# Design review: a minibinder for an XRE family transcriptional regulator

The target is an XRE family transcriptional regulator.

Target sequence: MSDDVGVRLRALRELRNISQRELARLSGVTHSSLSQIEQGRVSPSVSSLKKILDVIPISIGDFFTMDIERADQVFYQYAELPTRYSGDILYRLVGADRPARALSFLIETYPPGADTGREVAAHRGEETGLVLEGEIEVTVGGRTRHLGPMDTWYFDTNIPHRFRNTGRTACRLISCCTPAQPDMHRSEVHEETPPEAELNSD

Starting binder sequence: MTADEFFERFIALVQRRLERLKEELEREGVSAERRRAEIRLFLRRYFDEFDRLLDRFPDLSDEERFQLIQRFFSDVKSDLQ

Predicted structure:
């Protein structure tokens, strides 16, 4: 049980070229404690683990789920990309496993009639992108343009925006946004009830 | 309902949803690489919800919180093998 945490922690520390002593110093845990955690002799508390992981930095969720051996992956094949749907829009996620990534990079397919609806981020971010094929209607802050292949956009995501395919063929485009988008629950083929709501309905 | 009972039901729900995902990926005939990526992202999504819900049980000690986190990954990861 604790050896899985310790083994993962050692592998991640070594991947980042941080010595055990340096990680202990920066996180504020004792070197002895860190050593015992990595050896699987002691289970860390949540707060101790968070202190350690903040130095990397990496969230607890990413720490337990990421493929550490692929964390430095640079090249991605199209067939390996996970997919998400929002309505009829298909998203392919590039680098979704990267720890502490600063951006989201997506390949998006809009069939005819596909429409994001009005979107606005709660906090400031930026989105940019480029049409690869087909056409897309983009509205930002009340300004609307029809974009075709190689046309681009760049806007602050806290300005209302909307993408829709009013044409007769599919549109494929790439987008990049900051900060990285953690919300993937709308990406499944069918939407599922959040676990909290389902469990609370009992 | 105690925290232990709540999170046992949460984990059981996640396991059922993971089985549905595996069946969908198999029907679609996805590559092994994509299957692994999809499952990791699934686990990350549900762990984020699990972790957020832990804050709803303020009487849990740090040790109890860590044990629940480990239980989530132990039970769900065993289904991946």
């Amino acid at each position: 049980m604790s050896d899985d945490v310790g083994v993962r922690l050692r592998a991640l520390r070594e991947l980042r070229n941080i010595s055990q002593r340096e990680l202990a110093r920066l996180s504020g845990v004792t070197h002895s404690s860190l050593s015992q955690i990595e050896q699987g002799r002691v289970s860390p508390s949540v707060s101790s683990l968070k202190k350690i992981l903040d130095v990397i930095p990496i969230s607890i969720g990413d720490f337990f789920t990421m493929d550490i051996e692929r964390a430095d992956q640079v090249f991605y094949q199209y067939a390996e990309l996970p997919t998400r749907y929002s309505g009829d829009i298909l998203y392919r996620l590039v680098g979704a496993d990267r720890p502490a990534r600063a951006l989201s990079f997506l390949i998006e397919t809009y069939p005819p009639g596909a429409d994001t609806g009005r979107e606005v981020a709660a906090h400031r971010g930026e989105e940019t992108g480029l049409v690869l094929e087909g056409e897309i209607e983009v509205t930002v802050g009340g300004r609307t343009r029809h974009l075709g292949p190689m046309d681009t956009w760049y806007f602050d995501t806290n300005i209302p925006h909307r993408f829709r395919n009013t044409g007769r063929t599919a549109c494929r485009l790439i987008s990049c946004c900051t900060p990285a988008q953690p919300d993937m629950h709308r990406s499944e083929v069918h939407e599922e009830t959040p676990p909290e709501a389902e469990l609370n309905s009992d | 309902m105690t925290a232990d009972e709540f999170f046992e039901r949460f984990i059981a729900l996640v396991q059922r949803r993971l089985e549905r995902l595996k069946e969908e990926l198999e029907r679609e005939g996805v590559s092994a690489e994509r299957r692994r990526a999809e499952i990791r992202l699934f686990l990350r999504r549900y762990f984020d919800e699990f972790d957020r819900l832990l804050d709803r049980f303020p009487d849990l000690s740090d040790e109890e919180r860590f044990q629940l986190i480990q239980r989530f990954f132990s039970d769900v990861k065993s289904d991946l093998q």

All structures and binding outcomes here are computed predictions, not assay measurements.

## Round 1

With p.Arg9Lys + p.Leu13His in the binder, predicted binding holds steady. On helix 1, Lys9 gives up arginine's salt bridge to target Asp202, and His13 keeps leucine's contact with target Pro195 but not Glu198. A new hydrogen bond from binder Arg56 to target Asn200 may offset these losses. The starting design remains the parent, the best design so far.

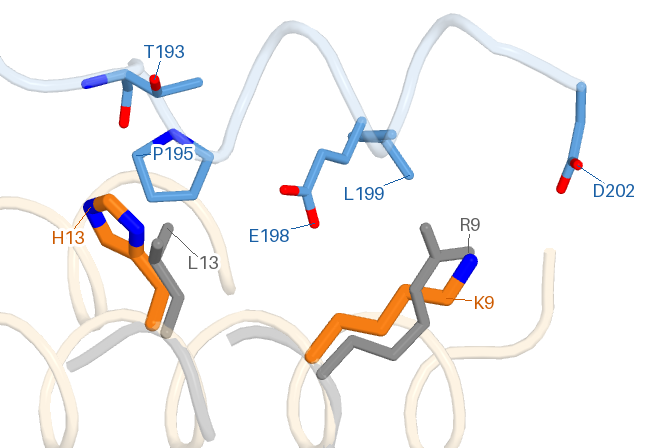
p.Arg9Lys + p.Leu13His near target Pro195, Glu198 and Asp202, with old side chains gray, new ones orange and target residues blue. Here and below, any dashes link polar atoms that lie close in one sampled model; the text goes by what most predictions agree on, which may be fewer bonds.

## Round 2

Following p.Arg9Lys + p.Glu38Ala, the modelled complex shows impaired binding. The parent's Glu38, on helix 2, rests against target Pro82, hydrogen-bonds to the Thr83 backbone and pairs with Arg84. Alanine, short and nonpolar, holds none of these. Since binder Lys9 is tolerated in round 1, position 38 is the likelier cause.

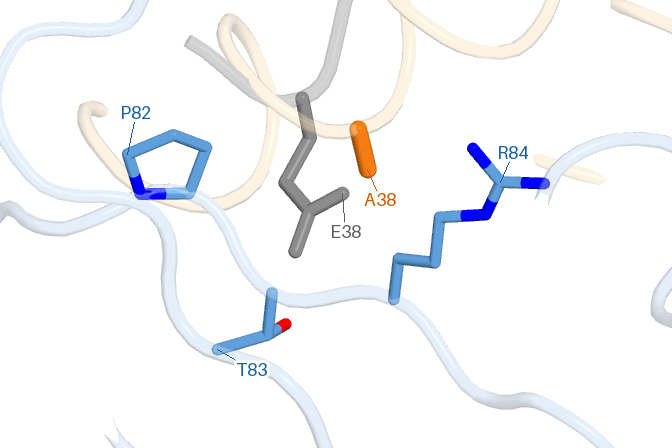
p.Glu38Ala beside target Pro82, Thr83 and Arg84.

## Round 3

The variant under evaluation is p.Ala37Ile + p.Arg44Glu, and it is predicted to bind more loosely than the parent. On helix 2, Ile37 keeps target Pro82 and adds Asp97. Binder Arg44 forms a salt bridge with target Asp62, touches Thr65 and hydrogen-bonds to the Ala96 backbone. Glutamate forfeits all of this and puts a negative charge near that aspartate, a repulsion that plausibly outweighs any added packing.

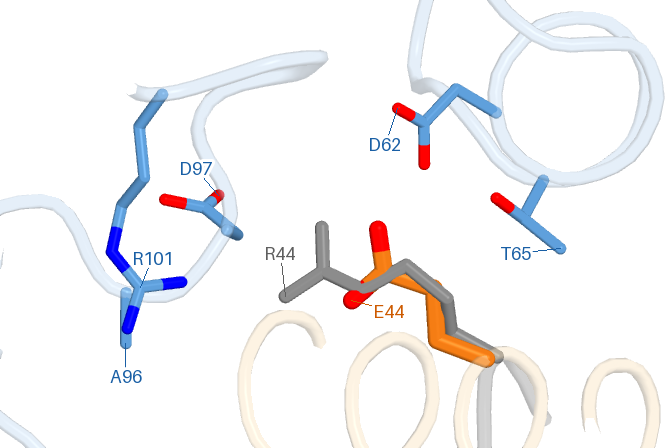
p.Arg44Glu among target Asp62, Thr65, Ala96 and Arg101.

## Round 4

The pair p.Glu38Leu + p.Arg45Ala weakens predicted binding. Binder Leu38, like alanine before it, finds no lasting partner, which suggests that hydrophobic bulk cannot replace glutamate beside target Thr83 and Arg84. Further along helix 2, Ala45 loses arginine's packing against target His185 and only grazes His190, so either mutation may contribute.

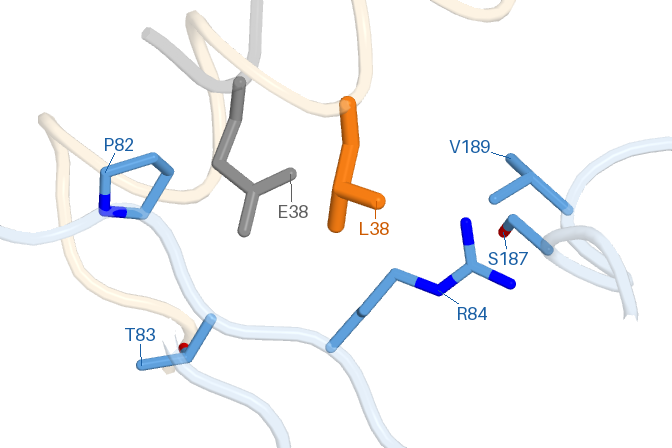
p.Glu38Leu with target Pro82, Thr83 and Arg84.

## Round 5

With p.Arg17His + p.Arg44Tyr, binding drops sharply, per the model. On helix 1, His17 still touches target Glu192 but lacks arginine's salt bridges to Glu192 and Glu198 and its hydrogen bond to the Thr193 backbone. Binder Tyr44 lies against target Gly61, Asp62 and Pro182 with no charge to offer. Removing positive charge from separate acidic patches may explain the size of the drop.

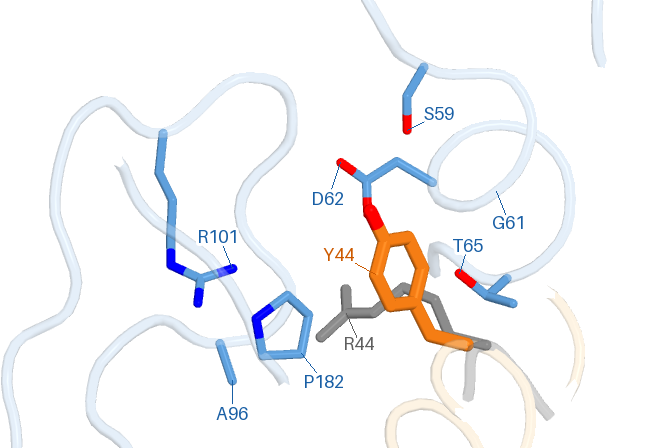
p.Arg44Tyr near target Gly61, Asp62 and Pro182.

## Round 6

Following p.Arg40His + p.Arg44Phe, the complex shows severely impaired binding in the prediction. The parent's Arg40 lies along target Thr65, Met66, Asp67 and Asp97 and pairs with Asp67, while its Arg44, a helical turn away, pairs with target Asp62. The variant cannot be placed reliably, so its contacts are unknown. The arginines probably help anchor helix 2 on this acidic surface.

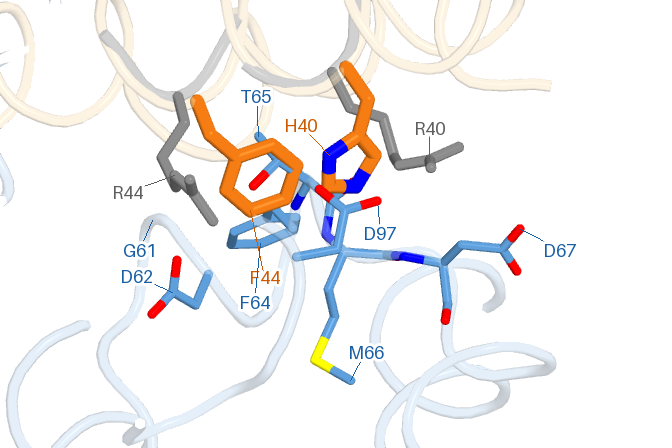
p.Arg40His + p.Arg44Phe, overlaid on the parent's pose, with target Asp62, Thr65, Asp67 and Asp97.

## Round 7

Next comes p.Arg17Met + p.Phe47Trp, and the result is a looser predicted binder than the parent. Binder Met17 touches target Glu191 but, being neutral, cannot keep the salt bridges to Glu192 and Glu198, and neighboring helix 1 contacts rearrange. On helix 2, Trp47 meets target Ile60 and Gly61 just as phenylalanine does. The contacts point toward position 17, although it is not tested alone.

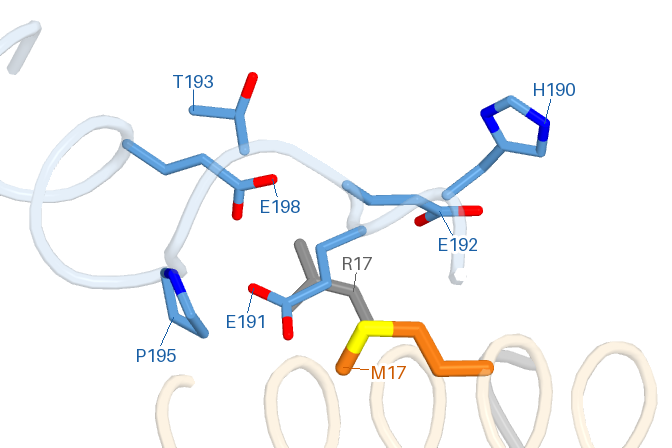
p.Arg17Met near target Glu191, Glu192 and Glu198.

## Round 8

The pair p.Arg65His + p.Phe66Met improves predicted binding. On helix 3, His65 settles against target Val46, which arginine only brushes. Binder Met66 keeps target Val46 and Leu49 and exchanges Ser43 and Pro44 for Phe64. Flexible methionine may fit this hydrophobic patch better than a rigid ring, but the gain could come from either mutation. This variant becomes the parent.

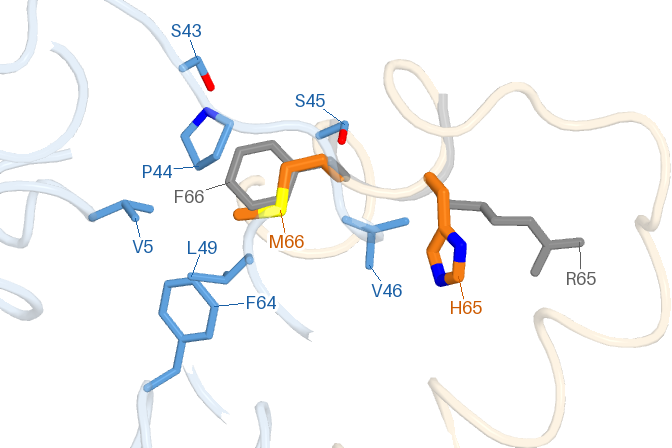
p.Arg65His + p.Phe66Met with target Val46, Leu49 and Phe64.

## Round 9

With p.Arg34Tyr + p.Phe47Ile, computed binding stays about level. Early in helix 2, Tyr34 lies against target Pro82 and Thr83, giving up arginine's hydrogen bond to Thr83 but also its closeness to the like-charged Arg186. Binder Ile47 retains target Gly61 and loses Ile60. The salt bridge from binder Glu38 to target Arg84 also disappears, so that bridge alone may not explain glutamate's value. The parent stays.

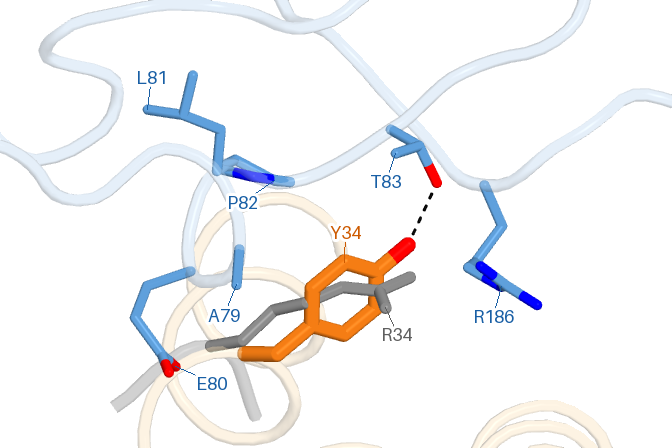
p.Arg34Tyr beside target Pro82, Thr83 and Arg186.

## Round 10

Following p.Glu33Arg + p.Gln81Arg, the modelled complex shows essentially unchanged binding. On helix 2, Arg33 gains a salt bridge to target Glu80 but sits near the positive Arg70, and binder Arg56 loses its bridge to target Glu196. These effects may cancel. The binder's terminal residue 81 has no stable partner in either form, and neither mutation is kept.

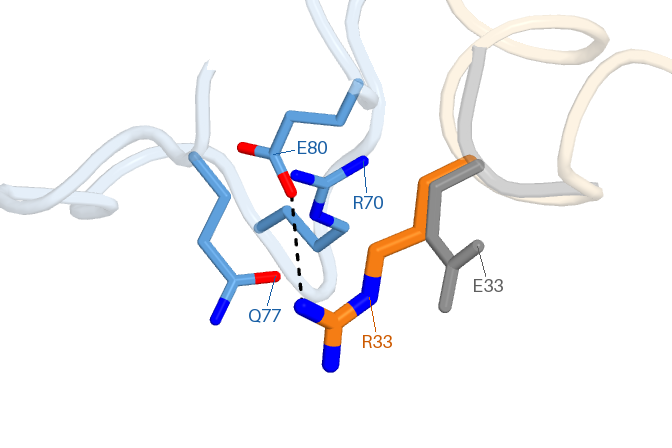
p.Glu33Arg near target Arg70, Gln77 and Glu80.

## Round 11

The candidate is p.Ala37Phe + p.Leu53Lys, and it is predicted to bind more tightly than the parent. Where binder Ala37 reaches only target Pro82, phenylalanine also reaches the hydrophobic Leu93, Ala96 and Met184. At the other end of helix 2, Lys53 turns leucine's simple contact with target Glu196 into a salt bridge. Both changes look chemically suitable, and the pose also shifts, so the credit cannot be divided. Both pass into the new parent.

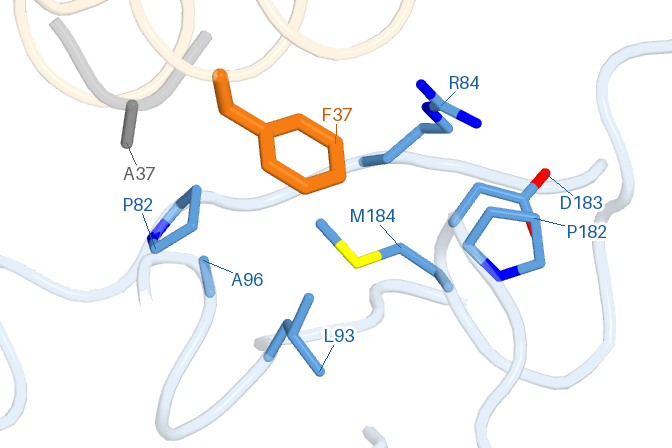
p.Ala37Phe among target Pro82, Leu93, Ala96 and Met184.

## Round 12

The pair p.Arg45Lys + p.Glu49His has no clear effect on predicted binding. On helix 2, Arg45 now pairs with target Asp183 and hydrogen-bonds to the Val189 backbone, whereas lysine pairs with Glu191. Binder His49 contacts target Pro194 and Pro195 in place of Thr193. This looks like an even exchange of partners, and the parent is retained.

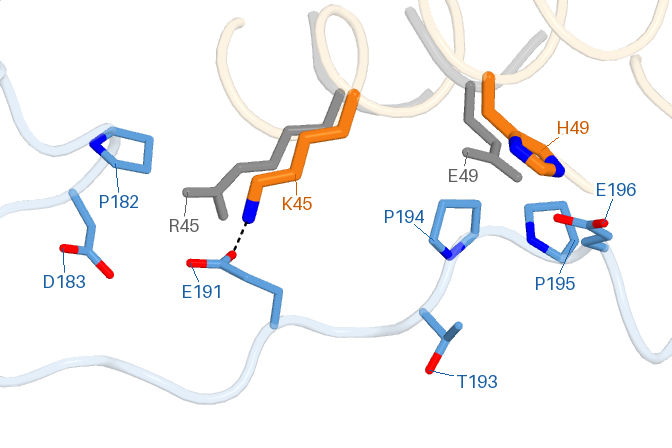
p.Arg45Lys + p.Glu49His with target Asp183, Glu191, Thr193 and Pro195.

## Round 13

With p.Arg44Trp + p.Asp51Phe, binding falls, according to the model. Binder Trp44 hydrogen-bonds to target Asp62 but cannot reproduce arginine's salt bridge. Also on helix 2, Phe51 touches target Lys50, Ile60 and Phe64 at the cost of aspartate's bridge to Lys50. Aromatic packing appears to be a poor replacement for charge pairing on this face.

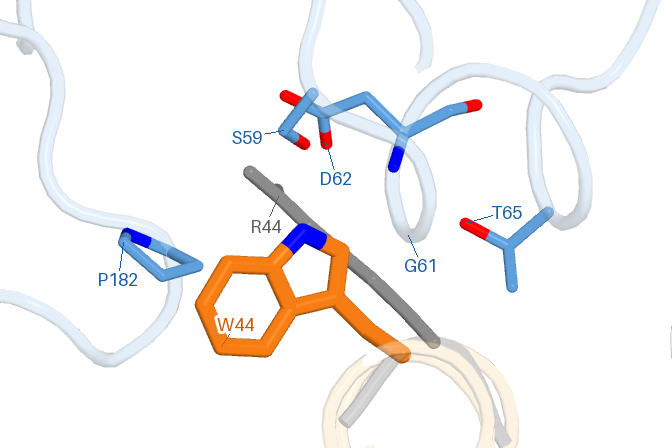
p.Arg44Trp beside target Gly61, Asp62 and Pro182.

## Round 14

Following p.Phe6Tyr + p.Arg36Gln, the complex shows weaker computed binding. On helix 1, Tyr6 keeps target Leu199 and adds a hydrogen bond to Glu196. On helix 2, Arg36 bridges to target Asp67 and Asp97 despite the nearby Arg70, while glutamine makes no persistent contact. Lost charge is the likelier cause, though the bridge to target Asp67 also vanishes in round 12 without a clear penalty.

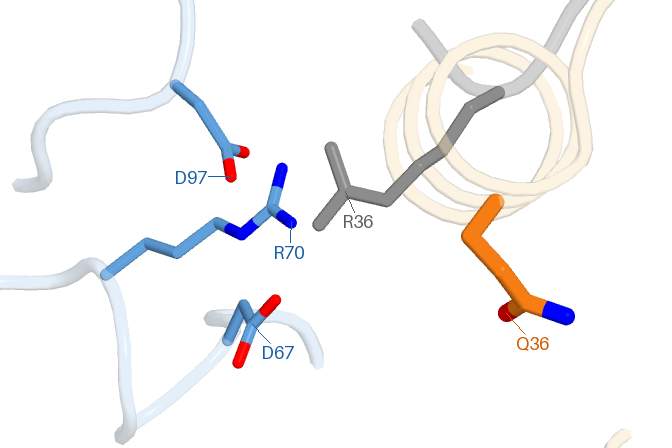
p.Arg36Gln near target Asp67, Arg70 and Asp97.

## Round 15

Under evaluation is p.Arg45Leu + p.Tyr46Ser, which is expected to bind less tightly than the parent. Binder Leu45 rests against target His185 and His190 but loses the polar links to Asp183 and Val189. Its neighbor Ser46 seems too short to keep tyrosine's packing on target Glu192 and Thr193 or its hydrogen bond to the Glu192 backbone. Either loss could account for the decline.

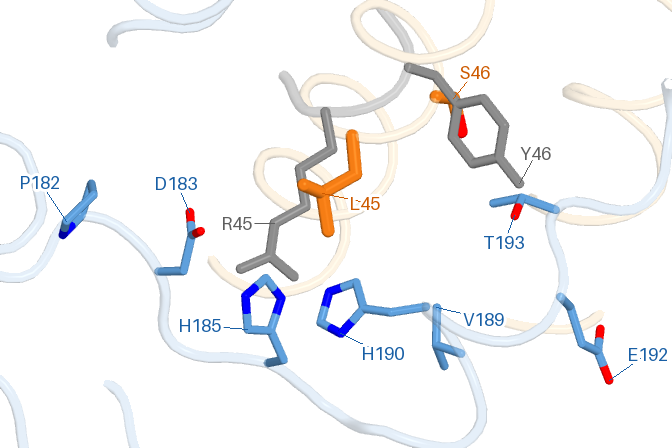
p.Arg45Leu + p.Tyr46Ser with target Asp183, His185, His190 and Glu192.

## Round 16

The pair p.Phe37Val + p.Gln70Tyr strengthens predicted binding. Binder Val37 keeps target Pro82 and adds Asp97, releasing Leu93, Ala96 and Met184. On helix 3, Tyr70 preserves glutamine's contact with target Met1 and hydrogen bond to Ser43 while adding packing against Val5 and Ser43. Binder Glu24 and Glu28 gain salt bridges to target Arg186, but these also appear in the weaker round 14 variant. Tyrosine's larger surface may help, although its effect is not isolated. Both mutations are carried forward.

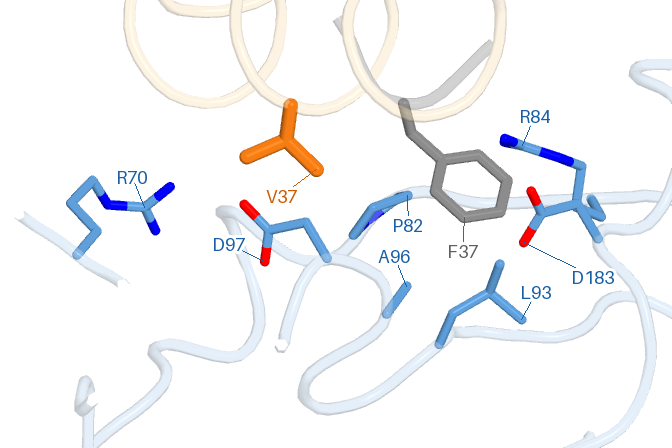
p.Phe37Val among target Pro82, Leu93, Ala96 and Asp97.

## Round 17

With p.Leu13Arg + p.Arg20His, modelled binding drops steeply. On helix 1, Arg13 trades leucine's packing against target Pro195 for a salt bridge to Glu198, and binder His20 makes fuller contact with target His190. These local changes do not explain so large a fall. Losses on helix 2 may contribute: binder Asp48 no longer hydrogen-bonds to target Ser59 and Gly61, and binder Asp51 loses its bridge to target Lys50.

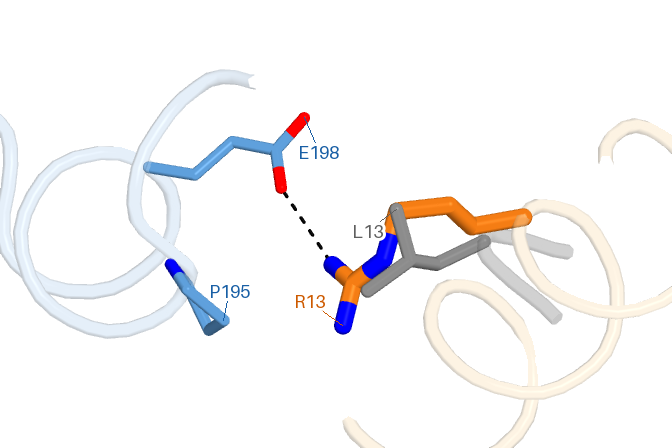
p.Leu13Arg beside target Pro195 and Glu198.

## The final design and what the target wants

The best design is the round 16 variant, which is predicted to bind far better than the start and has a confidently modelled interface. Its net changes are p.Ala37Val + p.Leu53Lys + p.Arg65His + p.Phe66Met + p.Gln70Tyr.

Final binder sequence: MTADEFFERFIALVQRRLERLKEELEREGVSAERRRVEIRLFLRRYFDEFDRKLDRFPDLSDEEHMQLIYRFFSDVKSDLQ

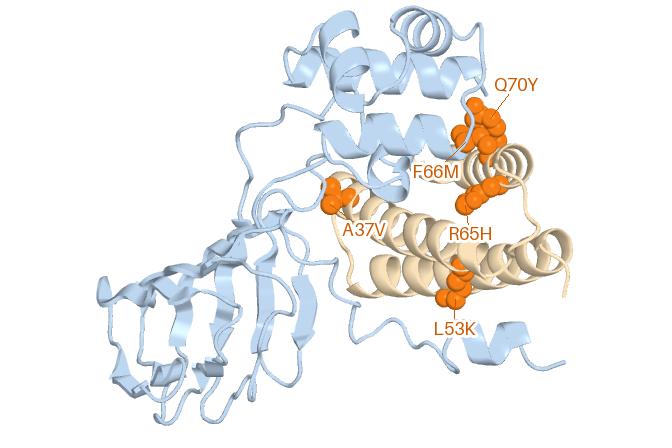
The final complex, with the target pale blue, the binder pale orange and side chains that differ from the start as orange spheres.

The predictions favor a helix 2 that complements the target's charges. That means arginine at binder positions 40 and 44, and probably 36, facing target Asp62, Asp67 and Asp97. It also means binder Glu38 beside target Pro82 and Arg84, binder Asp51 opposite target Lys50, and binder Lys53 opposite target Glu196. Binder position 45 fares best with arginine or lysine, while position 37 accepts valine or phenylalanine against target Pro82.

On helix 3, the favored set is His65, Met66 and Tyr70, which pack around target Val46, Leu49 and Val5. On helix 1, the predictions support keeping Arg17 near the target's acidic C-terminal stretch and Leu13 against target Pro195.

They disfavor acidic or aromatic residues at binder position 44, nonpolar residues at 38, and pairs of mutations that remove the positive charge at 17, 36, 40 or 45. A new salt bridge does not by itself ensure better predicted binding. Because every mutation is tested with a partner, each single-position preference remains an inference.